How can a small helical protein grip a surface that mixes exposed hydrophobic side chains with polar and charged loops? Covering the hydrophobic ones can be favorable, but polar groups that give up water need new partners. Here that surface belongs to a nitroreductase domain-containing protein from Pasteurellaceae.

Target: MSVESSLLNRHANRYLDPNVKISREELSALFALAGKAPSSFNTQPWRVVVLTEQAAKEKLFPIAFNQQQVLDASAVLMILADREAIKQPLVEKLNETQVKQGFLPEELKQQMIGMTVGFYQGLEQQKIMNFLGLDIGLFAMSFMLAAEEKGWNTSPMIGYNSQALRFAFSISERYEDVLLIAIGKKVKEPHQSYRYDVNEFVTWDEMPTA

Starting minibinder: ENYTAEELKAKMDAILAAYPEAKKQRADGEITDAEYDAIYAALLKEYFRYLKMLNQVYEDEGTLGLYGEDAM

All structures and outcomes here are computed predictions about the interface, not measurements. Each mutant is made from, and compared with, the best design so far, called the reference.

What does Y67R, in the binder's third helix, do?

Prediction: The mutant binds better and becomes the reference. Tyr67 lay against target Phe65 and Gly159, with a backbone hydrogen bond to Arg14. Arg67 keeps only Phe65, and binder Asp70 loses its salt bridge to target Arg10, among other tail contacts. These losses do not explain the gain.

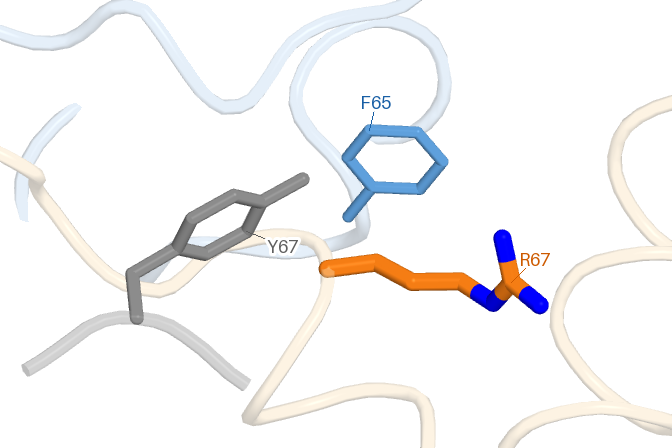
Y67R near target Phe65, with the old binder overlaid on the new pose, the old side chain gray, the new one orange and target residues blue. The close-ups each come from a single predicted structure, whose polar contacts are dashed; the text follows the consensus of the predictions, so the two can differ.

How does M72F, at the tip of the binder's tail, fare?

Prediction: Worse binding is expected. Phe72 meets target Pro156, Met157 and Ile158, whereas methionine reached Leu179 along with Pro156 and Ile158. Binder Arg67 also leaves target Phe65, so the rigid ring may unsettle the neighboring helix.

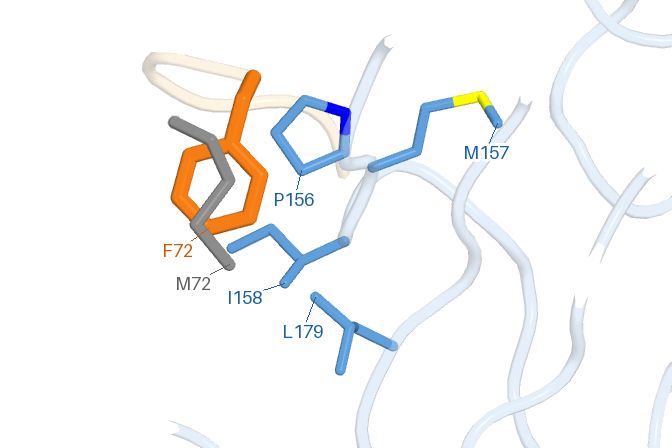
M72F with target Pro156, Met157, Ile158 and Leu179.

What follows from L64I in the third helix?

Prediction: This mutant binds worse. Leu64 rests against target Phe65 and Asn66, while isoleucine only grazes Phe65. Branching nearer the backbone probably spoils the fit, and a new hydrogen bond from binder Glu59 to Asn66 does not compensate.

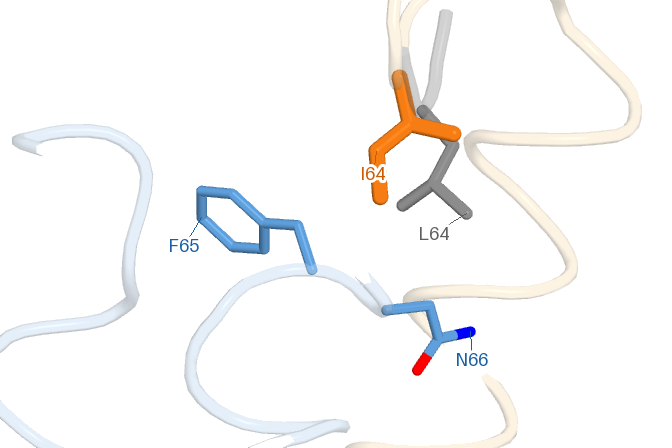
L64I with target Phe65 and Asn66.

And F48M, in the second helix?

Prediction: Binding improves, and the edit joins the reference. Phe48 touched target Lys59, Pro62, Ile63 and Ala168, but Met48 touches only Ile63. A flexible chain may settle here more easily than a ring, though the contacts alone do not show why.

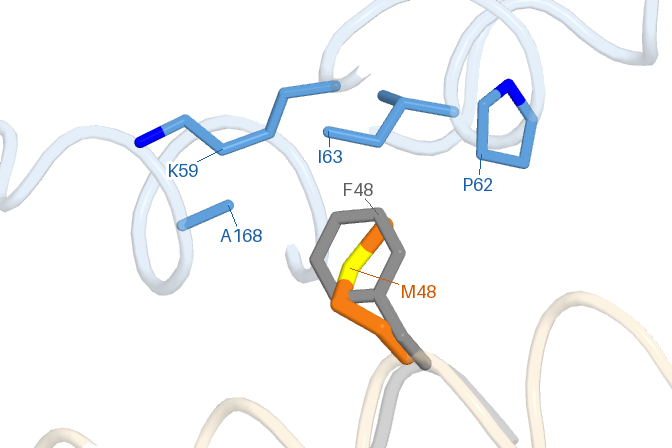
F48M with target Lys59, Pro62, Ile63 and Ala168.

What about K24Q in the first helix?

Prediction: Binding is essentially unchanged, so the reference stands. Neither side chain has lasting contact with the target, which probably explains why removing the charge matters little.

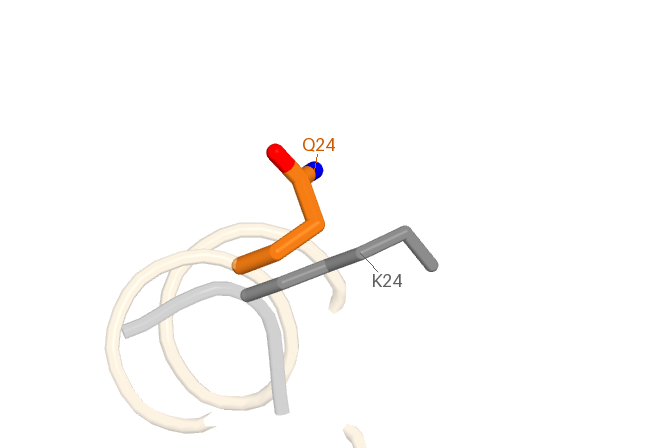
K24Q, with no target residue near enough to draw.

How does the second helix take L44F?

Prediction: The mutant binds far worse. Leu44 sits against target Phe167 and Ala168. The ring keeps Ala168 but trades Phe167 for Lys59, and binder Tyr40 loses its hydrogen bond to target Ser170. The space seems to suit a smaller side chain.

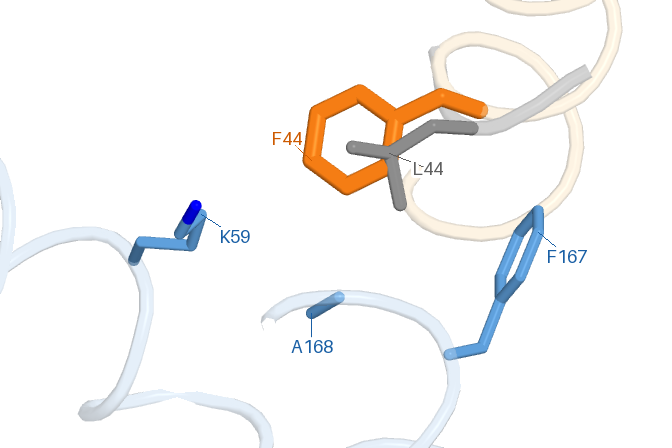
L44F with target Lys59, Phe167 and Ala168.

What comes of L16I + Y47R + L51V, across the first two helices?

Prediction: Far worse binding is expected, and the binder cannot be reliably placed. In the reference, Leu16 meets target Gln163 and Phe167, Tyr47 meets Ala164 and Phe167, and Leu51 covers Pro62 and Ile63. Adding charge and reshaping this largely hydrophobic face may disrupt it, but no single edit can be blamed.

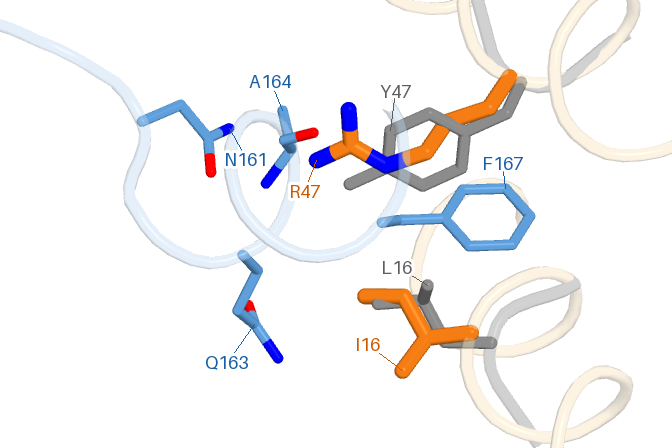
L16I and Y47R overlaid on the earlier pose, with target Asn161, Gln163, Ala164 and Phe167.

What happens with E69A + D70V + M72D in the tail?

Prediction: The mutant binds about as well as the reference, which is retained. Ala69 gives up a salt bridge to target Arg14 for backbone hydrogen bonds with Ile158 and Gly159. Val70 lies against target Ala12 and Arg14. Asp72 leaves the hydrophobic stretch from Pro156 to Ile158, forming a salt bridge with target Arg10 and hydrogen bonds to Ala12, Ser193 and Arg195. The new bonds may merely offset the lost contacts and the cost of shedding water.

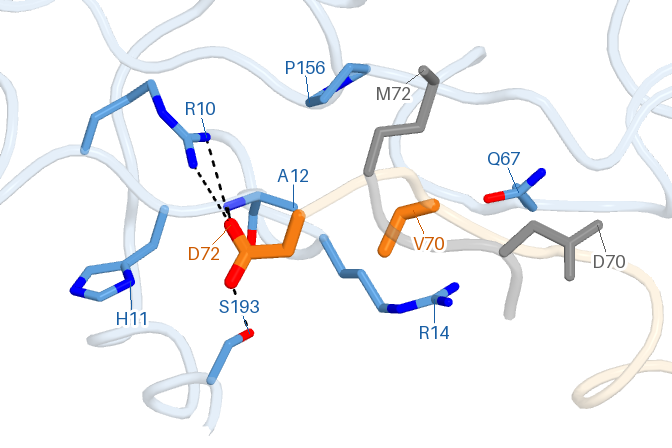
M72D and D70V with target Arg10, His11, Ala12, Arg14, Gln67, Pro156 and Ser193.

What does Y47S do in the second helix?

Prediction: It binds far worse, with no dependable placement on the target. Serine is too small to replace tyrosine's cover over target Ala164 and Phe167. The ring appears to be an anchor, which could also account for the earlier mutant containing Y47R.

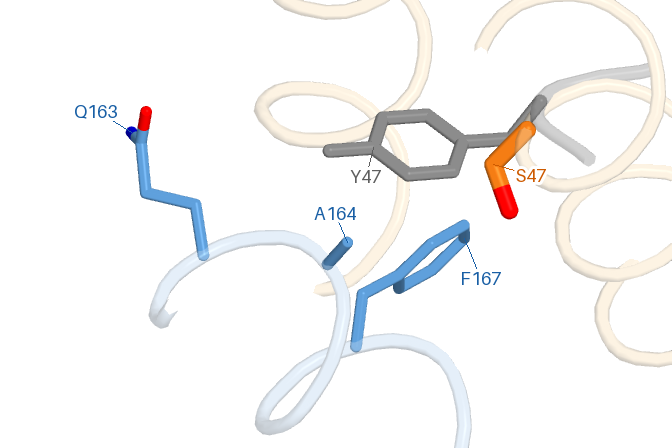
Y47S overlaid on the earlier pose, with target Gln163, Ala164 and Phe167.

How does Y36F + D70K + M72R, in the second helix and tail, compare?

Prediction: Binding is better, and all three edits carry forward. Position 36 makes no persistent target contact before or after. Lys70 lies along target Ile158, which aspartate only brushed, perhaps thanks to its longer carbon chain. Arg72 leaves methionine's site and skims target Ala12, His191, Ser193 and Arg195. The credit cannot be divided among the edits.

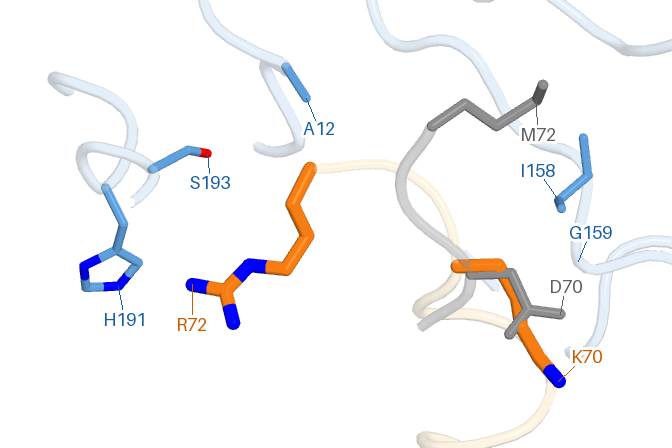
M72R and D70K with target Ala12, Ile158, Gly159, His191 and Ser193, the old binder overlaid on the new pose.

What is the effect of Y19K in the first helix?

Prediction: The mutant binds worse. Like tyrosine, lysine contacts target Phe167, but binder Ile15 loses that contact and Tyr40 loses its hydrogen bonds to the backbone of target Phe167 and Ala168. The ring may help position its neighbors.

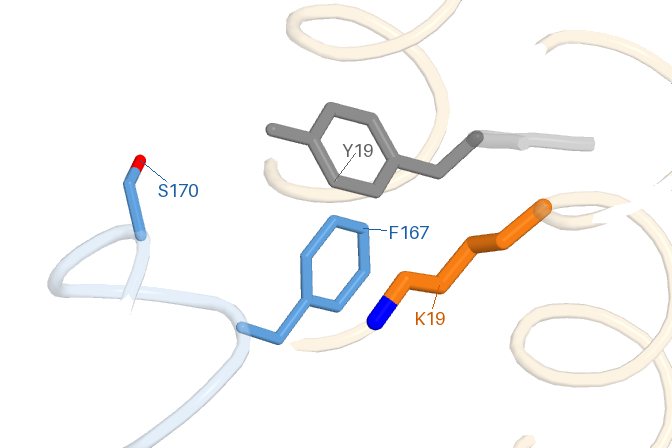
Y19K with target Phe167 and Ser170.

What about N55D + L64R + R67K, in the second and third helices?

Prediction: Binding is far worse. Asn55 hydrogen-bonds to target Asn66 and the backbone of Pro62, while Asp55, lacking the amide donor, only brushes them. Arg64 keeps target Phe65 but loses Asn66, and Lys67 loses Phe65. Any of these losses could contribute.

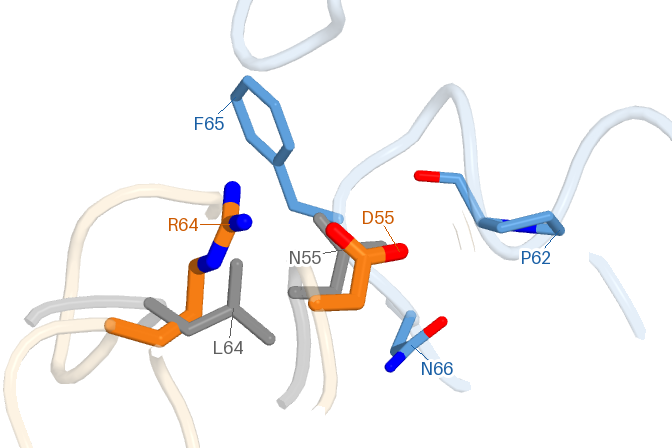
N55D and L64R with target Pro62, Phe65 and Asn66.

How does Y19I fare in the first helix?

Prediction: Far worse binding is expected. Isoleucine still touches target Phe167, but binder Tyr40 again loses its bond to the target's Ala168 backbone. Together with Y19K, this suggests that tyrosine's shape matters beyond hydrophobicity, although the contacts do not explain the larger penalty.

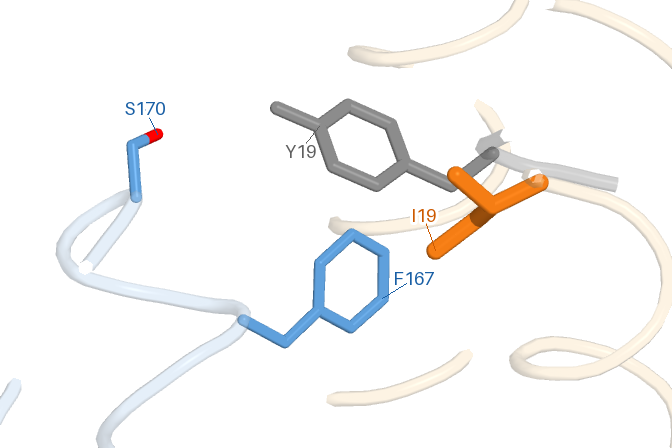
Y19I with target Phe167 and Ser170.

And L44Y in the second helix?

Prediction: This mutant binds worse. Like phenylalanine, tyrosine exchanges target Phe167 for Lys59 while keeping Ala168, and binder Tyr40 loses its bond to target Ser170. The repeated pattern points to ring bulk as the problem.

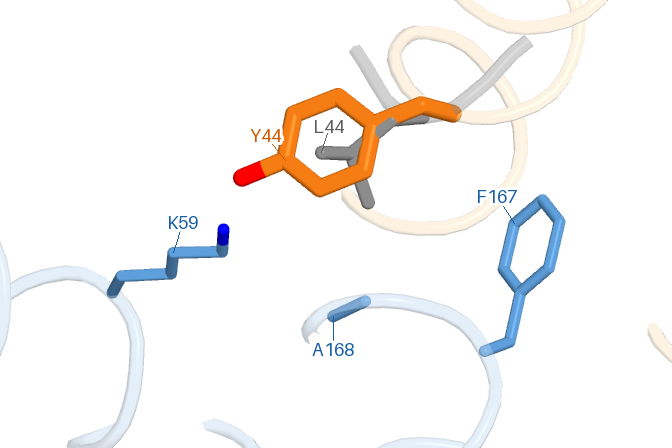
L44Y with target Lys59, Phe167 and Ala168.

What does L16Y do in the first helix?

Prediction: Binding stays about level, and leucine is kept. Tyr16 preserves the contacts with target Gln163 and Phe167. Binder Asp13 and Tyr47 gain hydrogen bonds to Gln163, while Ile15 loses Phe167. There seems to be room for a ring, with no net benefit.

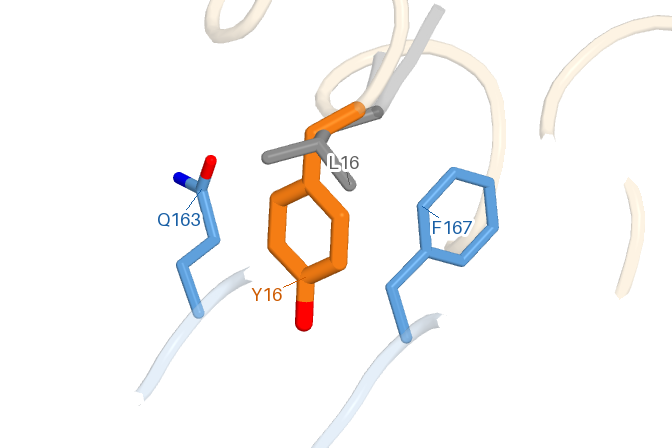
L16Y with target Gln163 and Phe167.

What results from L43R + K52L + K70T, in the second helix and tail?

Prediction: The mutant binds worse. Position 43 still only grazes target Phe167, position 52 keeps Pro62, and Thr70 meets Met157 instead of Ile158. Binder Tyr58 gains contact with target Phe65, and the Arg72 backbone bonds to target Arg195. These changes do not reveal which edit causes the decline.

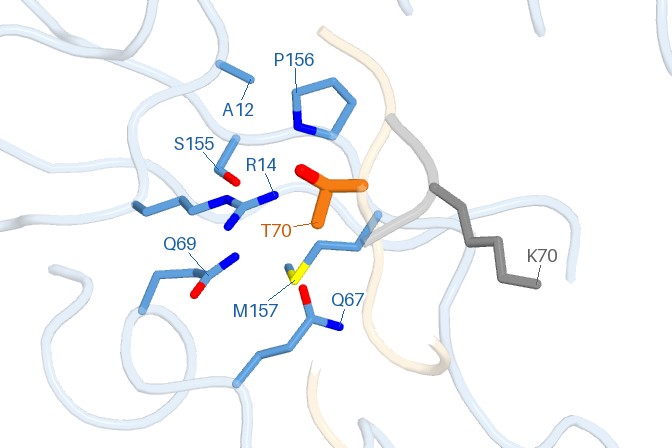
K70T with target Ala12, Arg14, Gln67, Gln69, Ser155, Pro156 and Met157.

The best design overall carries Y36F + F48M + Y67R + D70K + M72R. It is predicted to bind far better than the start, with a reliably modelled interface.

Final minibinder: ENYTAEELKAKMDAILAAYPEAKKQRADGEITDAEFDAIYAALLKEYMRYLKMLNQVYEDEGTLGLRGEKAR

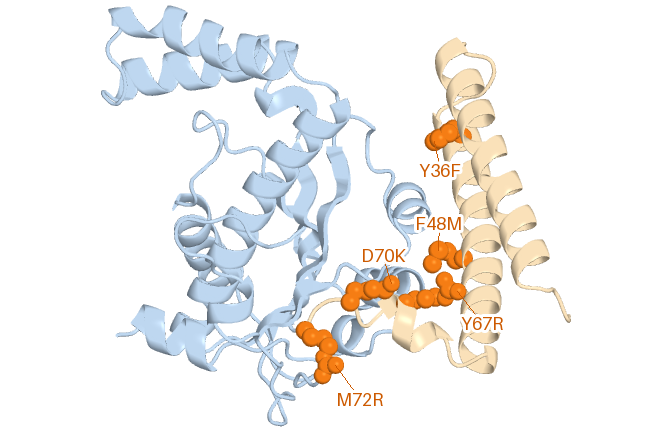
The final complex, with the target pale blue, the binder pale orange and the changed side chains as orange spheres.

What does this target want from a binder? The predictions favor a closely fitted hydrophobic cradle around target Phe167, built from binder Ile15, Leu16, Tyr19, Tyr40, Leu44 and Tyr47. They favor keeping tyrosine at 19 and 47, avoiding rings at 44, and preserving Tyr40's hydrogen bonds to the target backbone and Ser170. Position 16 tolerates leucine or tyrosine.

Over target Pro62 and Ile63, the preferred design uses Leu51 and a flexible Met48, with the Asn55 amide bonding nearby. Beside target Phe65, the predictions prefer leucine to isoleucine at 64 and arginine to tyrosine at 67. The tail accepts varied chemistry: Lys70 and Arg72 are favored as part of a combined change, while phenylalanine at 72 is disfavored. Throughout, fit appears to matter more than added contacts.